The target was NrdH-redoxin from Archaea, with the sequence: MKVRIYTTPRCPKCKILKKFLARKGIQFEELNLEDSDVAAELIMRDVFDLTTPILEIGEKLYLEDDLFNNDELNVEKLERILK

The starting antibody Fv (each chain numbered sequentially; heavy residues prefixed H:, light residues L:, target residues unprefixed) was: VH: EVQLVESGGGLIQPGGSLRLSCVVSGFNFRASMMSWIRQAPGKGLEWVSVINTKGQARYADSVKGRFTISRDSSQNTLYLQMNSLRAEDTAVYYCARWGLGPDAWGQGTLVTVSS VL: DIQMTQSPSPLSASVGDRVTITCQASQDIKNFLNWYQQKPGKAPKLLIHDATKLAAGVPSRFSGSGSGTDFTFTISSLQPEDIATYYCQQVSLVPRTFGGGTKVEIK

Modelled complex:
Amino acid sequence: MKVRIYTTPRCPKCKILKKFLARKGIQFEELNLEDSDVAAELIMRDVFDLTTPILEIGEKLYLEDDLFNNDELNVEKLERILK
Amino acid sequence: EVQLVESGGGLIQPGGSLRLSCVVSGFNFRASMMSWIRQAPGKGLEWVSVINTKGQARYADSVKGRFTISRDSSQNTLYLQMNSLRAEDTAVYYCARWGLGPDAWGQGTLVTVSS
Amino acid sequence: DIQMTQSPSPLSASVGDRVTITCQASQDIKNFLNWYQQKPGKAPKLLIHDATKLAAGVPSRFSGSGSGTDFTFTISSLQPEDIATYYCQQVSLVPRTFGGGTKVEIK
Repeated sequence: MKVRIYTTPRCPKCKILKKFLARKGIQFEELNLEDSDVAAELIMRDVFDLTTPILEIGEKLYLEDDLFNNDELNVEKLERILK
Repeated sequence: EVQLVESGGGLIQPGGSLRLSCVVSGFNFRASMMSWIRQAPGKGLEWVSVINTKGQARYADSVKGRFTISRDSSQNTLYLQMNSLRAEDTAVYYCARWGLGPDAWGQGTLVTVSS
Repeated sequence: DIQMTQSPSPLSASVGDRVTITCQASQDIKNFLNWYQQKPGKAPKLLIHDATKLAAGVPSRFSGSGSGTDFTFTISSLQPEDIATYYCQQVSLVPRTFGGGTKVEIK
């Protein structure tokens, strides 16, 4: 199962998500969305909003508003996604 | 050569409807997200709408519910259906490729909404 | 919606002057900012993307800097052909809002 996280510098929610994945023992690749090649890939995949973090599992993308309820990580949803 | 050519603008009374067209060439339209941007006379640029490659769209609050963006990849044409037009919709309307790199813009088509 | 505040407007300068335009976002937009040039009667032209990167074919006298909320666009030595209105645009999220524009004029 391929796990990628799209992040930017100075992103508190990115830190929260990375810490959660690490505590679950999940290996992931981190991609910097400020790199225009990385951002262009997401735009080509029809992403309208580049709000970080964005989580990729297999071929599915989960956007920031899928992952967080306001400023709090949606742990229940993430645990279902990661099964 | 990338080209975007808008048409369909004109003079219309408040409450009326117009459909703008943008015929494109020189790039892979089917694989590109597309946008409409407008500029009222003597004023700044205002983003209006975007459509992705799957036909899903987003709109500025000022036009939501009145304007519909659509595309026909077989004709390399982007559309903007404008209903319930208001005086504040008076502007030059630009067709543009949505992107991070070099954006391509058309020359614009003028829509005037006046009694 | 993200508001983009651009200053000064207008701006008068002499040929050869260093011109600086600022743009402030109402929230953090990282480096997701473009700068455009619009000459009278013409469509806008992309000059700078990702806050700092020159678009292809753009002269090196144009530059951009900043990240987060505060951004600067600079013309190192103003040329007569640089008379135009300049716009910033955030491209982080929809709606992709523009600044109000800065009309650059020759004294």

All structures and binding outcomes described here were computed, and none was measured.

## Design 1: L:L93→K

In CDR-L3, L:L93 lay against the target's loop residue D49 and was mutated to lysine. The design ranked higher than the starting antibody and became the parent, the best design so far and the basis for further mutations. Lysine still packed against D49. No salt bridge appeared, but a positive side chain probably suited this acidic neighbour better than leucine had.

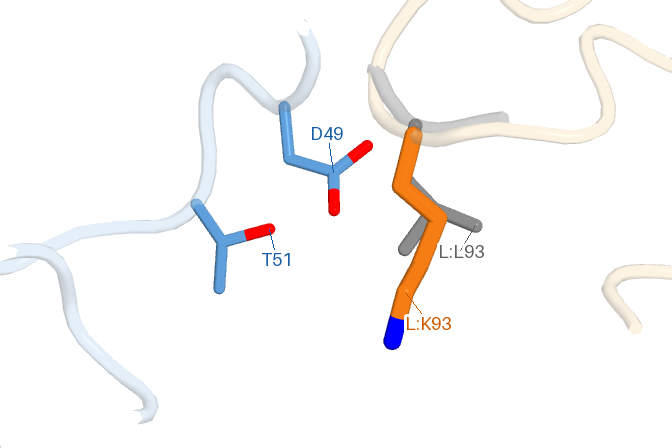
L:L93→K near D49 and T51, with the old side chain gray, the new one orange and target residues blue. Each close-up shows one of several predicted models, with close polar atoms joined by dashes; a bond that most other predictions lack is treated as absent in the text.

## Design 2: L:F32→H

Histidine replaced L:F32, a CDR-L1 residue resting on the target's L33 and L50. This design came out far behind in the prediction. Histidine reached only L50, and the heavy chain lost both the H:K54 salt bridge to D46 and the H:Q56 contact with F48. The smaller, more polar ring probably covered the leucines poorly.

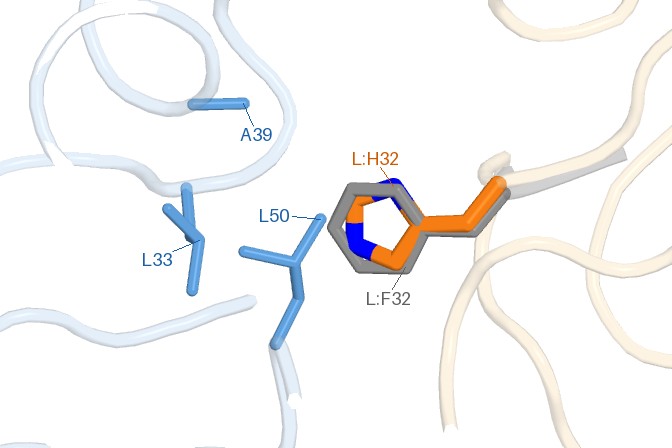
L:F32→H with the target's L33, A39 and L50.

## Design 3: H:M33→I, L:K30→L and L:F32→H

The same histidine substitution was combined with isoleucine for H:M33, which touched I43, D46 and F48 from CDR-H1, and leucine for L:K30, which touched T8 and E34 and hydrogen-bonded to the R10 backbone. The combination ranked far below the parent. Isoleucine retained only I43, leucine lost the hydrogen bond, and histidine again missed L33. Since L:F32→H had been costly alone, the other mutations could not be judged.

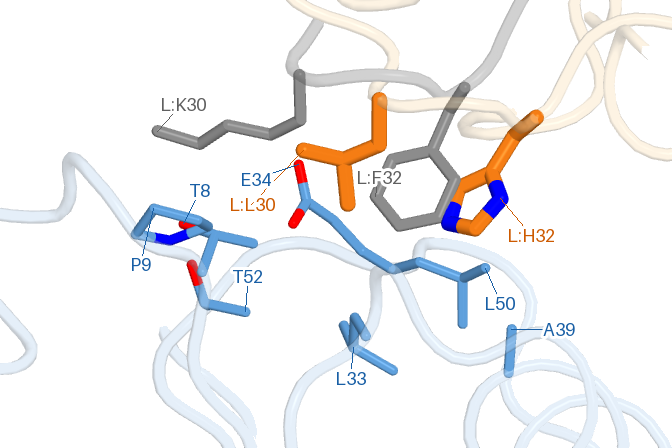
L:K30→L and L:F32→H near T8, L33, E34 and L50.

## Design 4: L:K30→Y

L:K30, with its contacts to T8, E34 and the R10 backbone, was next changed to tyrosine alone. The prediction put this design ahead, and it became the parent. Tyrosine gave up R10 but kept T8 and E34, reached T51, and hydrogen-bonded to the side chain and backbone of T52. L:F32 also gained A39, and L:S92 a further bond to the L50 backbone. A hydroxyl able to engage this threonine-rich patch plausibly contributed.

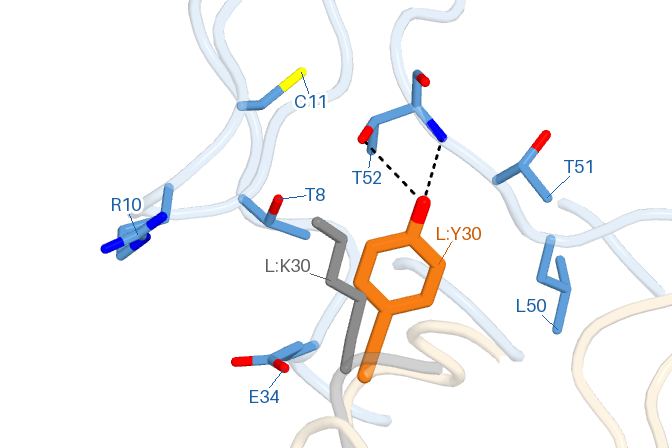
L:K30→Y among T8, R10, E34, T51 and T52.

## Design 5: H:K54→H and L:N31→D

Histidine replaced H:K54, the CDR-H2 salt-bridge partner of D46, and aspartate replaced L:N31, which packed on E34 and hydrogen-bonded to it from CDR-L1. The pair ranked far lower. The complex could not be modelled with confidence, leaving the new contacts unknown. Removing positive charge beside D46 and adding negative charge beside E34 could each have been unfavourable.

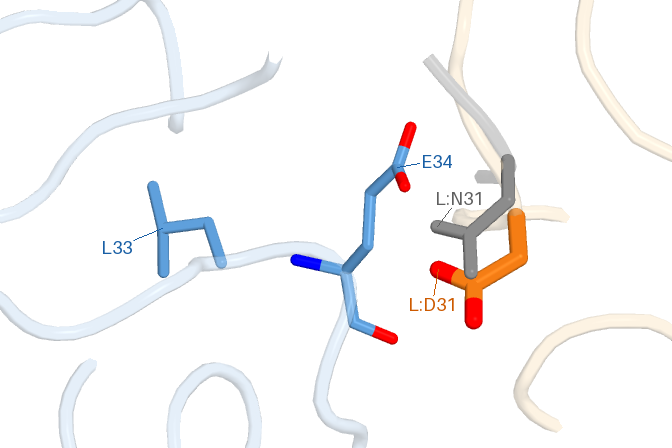
L:N31→D beside the target's L33 and E34.

## Design 6: L:F32→W

L:F32, now touching L33, A39 and L50, was enlarged to tryptophan. The design came out behind its parent in the prediction. Tryptophan kept A39 and L50 but exchanged L33 for E34, while H:W98 took over the I43 contact from H:L100. Like histidine, it missed L33, suggesting that the site favoured the particular shape of phenylalanine over added bulk.

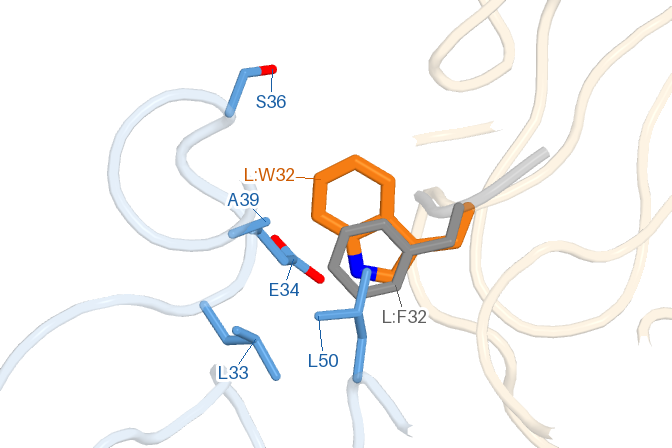
L:F32→W with the target's L33, E34, A39 and L50.

## Design 7: L:Y30→W and L:F32→L

Tryptophan replaced L:Y30, which touched T8, E34 and T51 and bonded to T52, while leucine replaced L:F32 over L33, A39 and L50. Together they ranked lower. Tryptophan bonded to the P9 backbone but lost T51 and T52, and leucine held only L50. Either loss could have mattered, although the leucine result suggested that hydrophobicity alone did not reproduce the fit of phenylalanine.

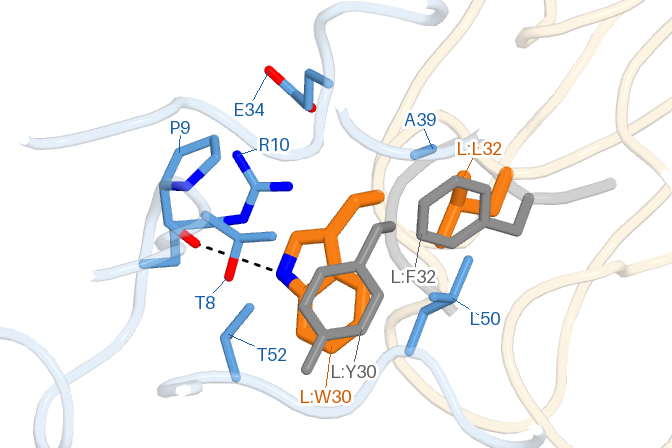
L:Y30→W and L:F32→L near T8, P9, E34, L50 and T52.

## Design 8: H:Q56→Y and L:N31→G

H:Q56, which lay against F48 from CDR-H2, became tyrosine, and L:N31, bonded to E34, became glycine. In the prediction this design fell far behind. Tyrosine only grazed F48, glycine made no lasting contact, and L:Y30 lost T51 and its bond to the T52 backbone. Removing the asparagine side chain may have loosened CDR-L1, though the heavy-chain mutation could have shared the cost.

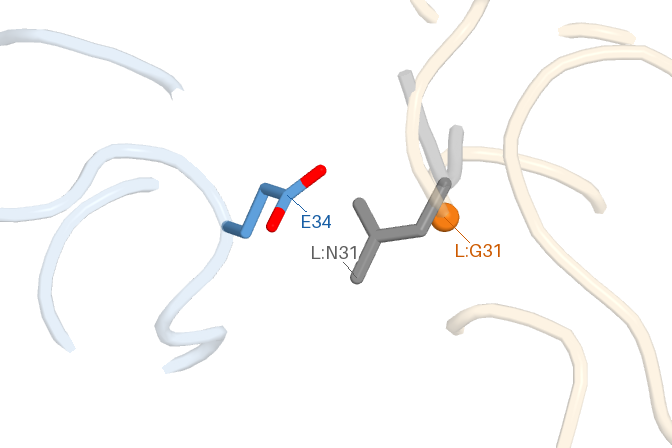
L:N31→G opposite the target's E34.

## Design 9: H:W98→S and L:N31→Y

Serine replaced H:W98, a CDR-H3 residue at the fringe of I43 and F48, and tyrosine replaced the E34 partner L:N31. The result ranked below the parent. Serine had no persistent contact, and tyrosine packed on E34 without hydrogen bonds. H:N52 and L:R96 gained bonds to the target backbone, but H:L100 lost A39 and L:Y30 lost the same contacts as in design 8. That recurrence hinted that asparagine helped position its neighbour.

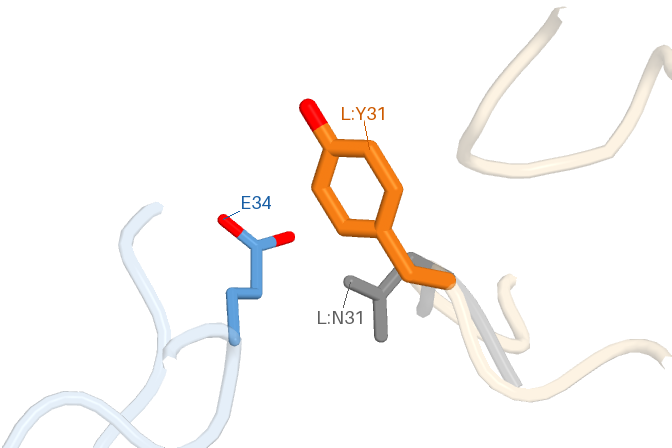
L:N31→Y alongside the target's E34.

## Design 10: H:N52→D, L:Y30→H and L:V94→A

Aspartate replaced H:N52, which touched D46 and F48 from CDR-H2; histidine replaced the T52 partner L:Y30; and alanine replaced L:V94, whose backbone bonded to D49. This design ranked far lower. Alanine preserved the backbone bond, but histidine lost T51 and T52, and aspartate sat close to the like-charged D46. Repulsion there was a plausible contributor, and a new salt bridge from H:R58 to D49 did not rescue the combination.

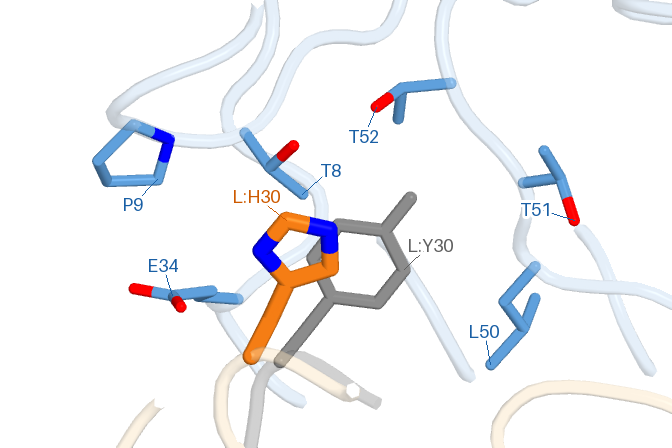
L:Y30→H near T8, E34, T51 and T52.

## Design 11: H:N52→R and L:V91→M

H:N52, against D46 and F48, was changed to arginine, and L:V91, which just brushed the target's L50, to methionine. The prediction left this design far behind, with no reliable placement of the antibody on the target. Although arginine complemented D46 in charge, either longer side chain might have crowded the interface; there were no dependable contacts to settle the cause.

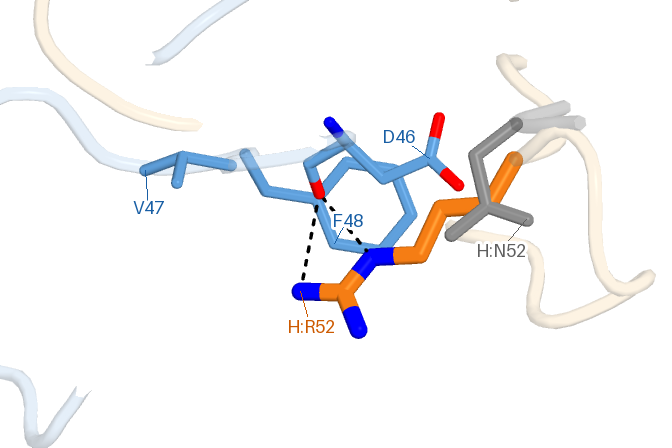
H:N52→R near D46, V47 and F48.

## Design 12: H:P102→S and L:S92→R

Serine replaced H:P102, a CDR-H3 residue without stable target contact, and arginine replaced L:S92, which hydrogen-bonded to the L50 backbone from CDR-L3. The design ranked higher, and both mutations were carried forward. Arginine retained the backbone-to-backbone bond, packed on L50 and bonded to T51. H:L100 gained A40, while the L:N31 backbone lost its bond to E34. Arginine's reach offered the more direct explanation, but H:S102, still out of contact, might have altered its own loop.

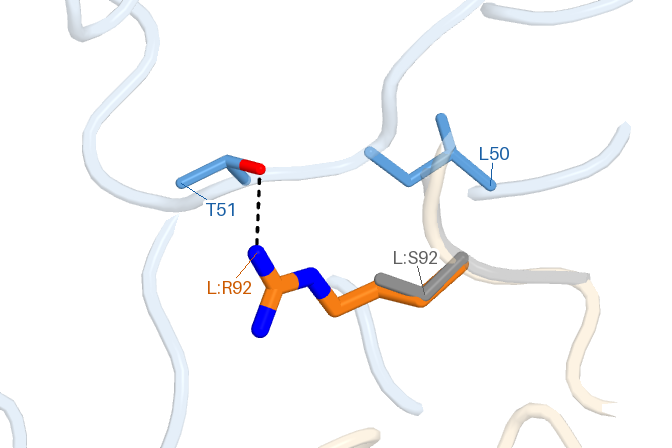
L:S92→R with the target's L50 and T51.

## Design 13: H:M33→F and H:G99→L

Phenylalanine replaced H:M33, which touched I43, D46 and F48, and leucine replaced H:G99, which scarcely reached I43 from CDR-H3. This pair came out behind in the prediction. Phenylalanine kept methionine's partners and leucine packed on I43, while H:T53 stopped packing against D46. The contacts explained little; extra bulk or the loss of glycine's flexibility may have strained the fit.

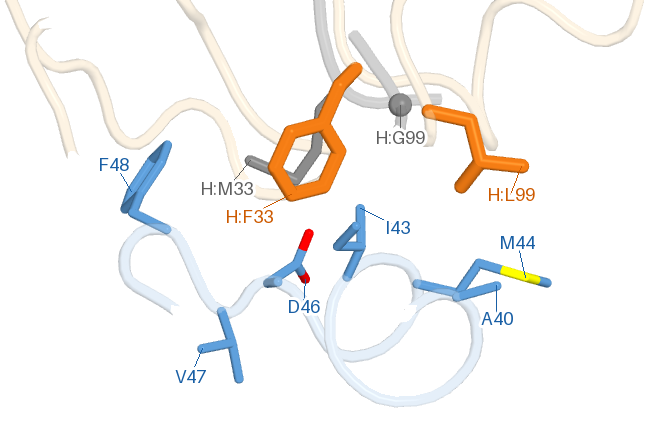
H:M33→F and H:G99→L around I43, D46 and F48.

## Design 14: H:A31→G, H:W98→F and L:Y30→S

H:A31, without steady contact in CDR-H1, became glycine; H:W98, grazing I43 and F48, became phenylalanine; and L:Y30, touching T8 and E34 and bonded to T52, became serine. The design ranked above its parent and replaced it. Target contacts at the mutated heavy-chain positions were unchanged. Serine kept T8 and E34 and hydrogen-bonded to E34, while R10 gained a salt bridge with L:D28 and a hydrogen bond with the framework residue L:S67. L:F32 exchanged A39 for T8, and L:R92 exchanged T51 for T8 and T52. The smaller residue may have let the light chain settle closer, although no mutation was tested alone.

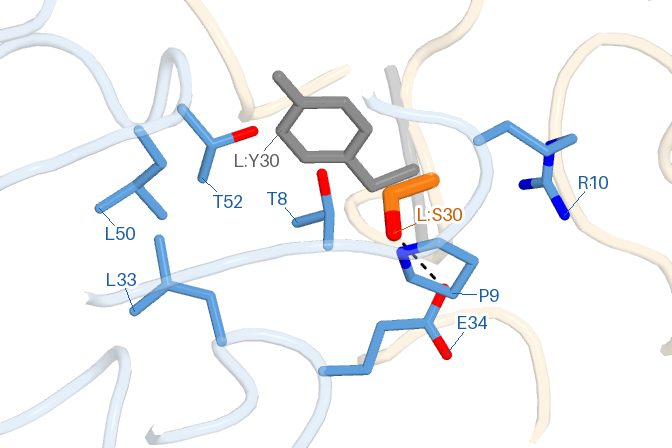
L:Y30→S among T8, R10, E34 and T52.

## Design 15: H:T53→D and L:R92→H

Aspartate replaced H:T53, a CDR-H2 residue bonded to D46 through its side chain and backbone, and histidine replaced L:R92, which engaged T8, L50 and T52. The design ranked lower. Of their hydrogen bonds, both positions kept only those made by their own backbones, and aspartate placed negative charge beside D46. Repulsion and the shorter reach of histidine were both plausible causes.

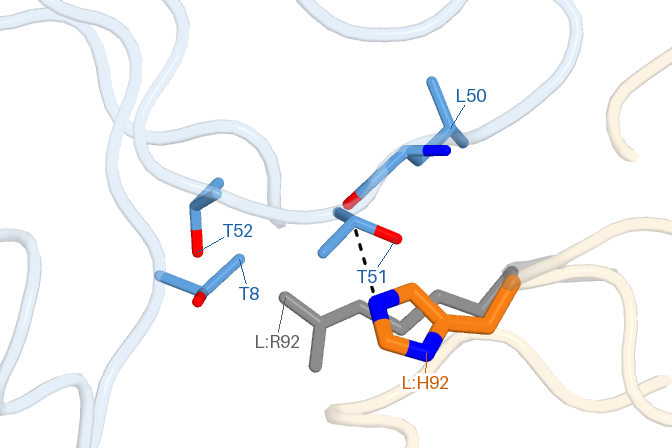
L:R92→H near T8, L50, T51 and T52.

## Design 16: H:F98→Y

H:F98, only marginally in contact with I43 and F48, was mutated to tyrosine. The design ranked about level with the parent, which was retained. Tyrosine formed a hydrogen bond to the F48 backbone, but the cost of taking these polar groups out of water may have offset it.

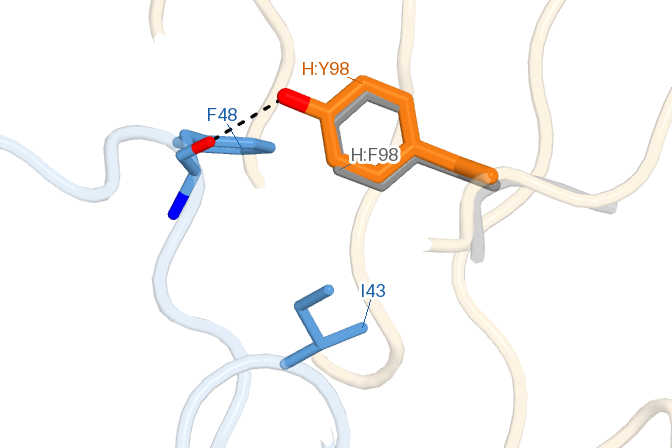
H:F98→Y beside the target's I43 and F48.

## What the predictions favoured

Design 14 was the best overall and ranked far higher than the starting antibody, with a confidently predicted interface. It carried H:A31→G, H:W98→F, H:P102→S, L:K30→S, L:S92→R and L:L93→K.

Its sequence was: VH: EVQLVESGGGLIQPGGSLRLSCVVSGFNFRGSMMSWIRQAPGKGLEWVSVINTKGQARYADSVKGRFTISRDSSQNTLYLQMNSLRAEDTAVYYCARFGLGSDAWGQGTLVTVSS VL: DIQMTQSPSPLSASVGDRVTITCQASQDISNFLNWYQQKPGKAPKLLIHDATKLAAGVPSRFSGSGSGTDFTFTISSLQPEDIATYYCQQVRKVPRTFGGGTKVEIK

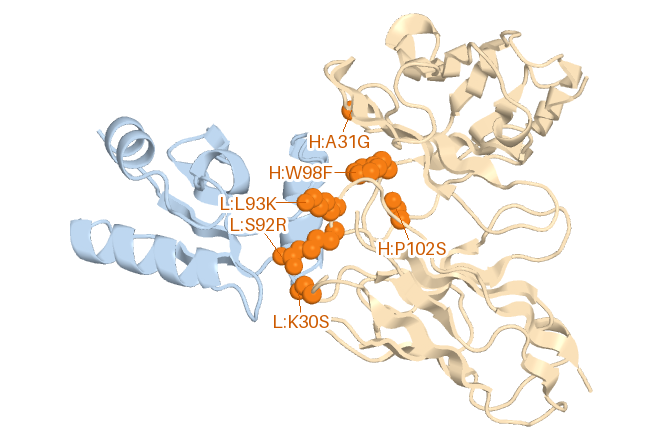
The final complex, with the target pale blue, the binder pale orange and side chains differing from the start as orange spheres.

On the light chain, the predictions favoured phenylalanine at L:32 over the target's L33 and L50; every replacement lost L33 and occurred in a lower-ranking design. They also favoured the hydrogen-bonding amide of L:N31 at E34, although its replacements always had accompanying mutations. L:30 did well with a hydroxyl, from tyrosine or serine, and serine coincided with L:D28 and L:S67 engaging R10. CDR-L3 was best served by a long hydrogen-bond donor at L:92 and a positive residue at L:93 beside D49, with backbone bonds from L:92 and L:94 holding the target loop.

On the heavy chain, the favoured arrangement surrounded D46 with neutral polar H:N52 and H:T53 and positive H:K54. H:M33 and H:L100 provided hydrophobic cover for I43, while H:M33, H:V50, H:N52, H:Q56 and H:R58 enclosed F48. Phenylalanine and tyrosine served about equally at H:98. Taken together, the predictions argued against acidic side chains beside D46 or E34, against replacing L:F32 or L:N31, and against adding bulk around I43 and F48 merely to gain contact.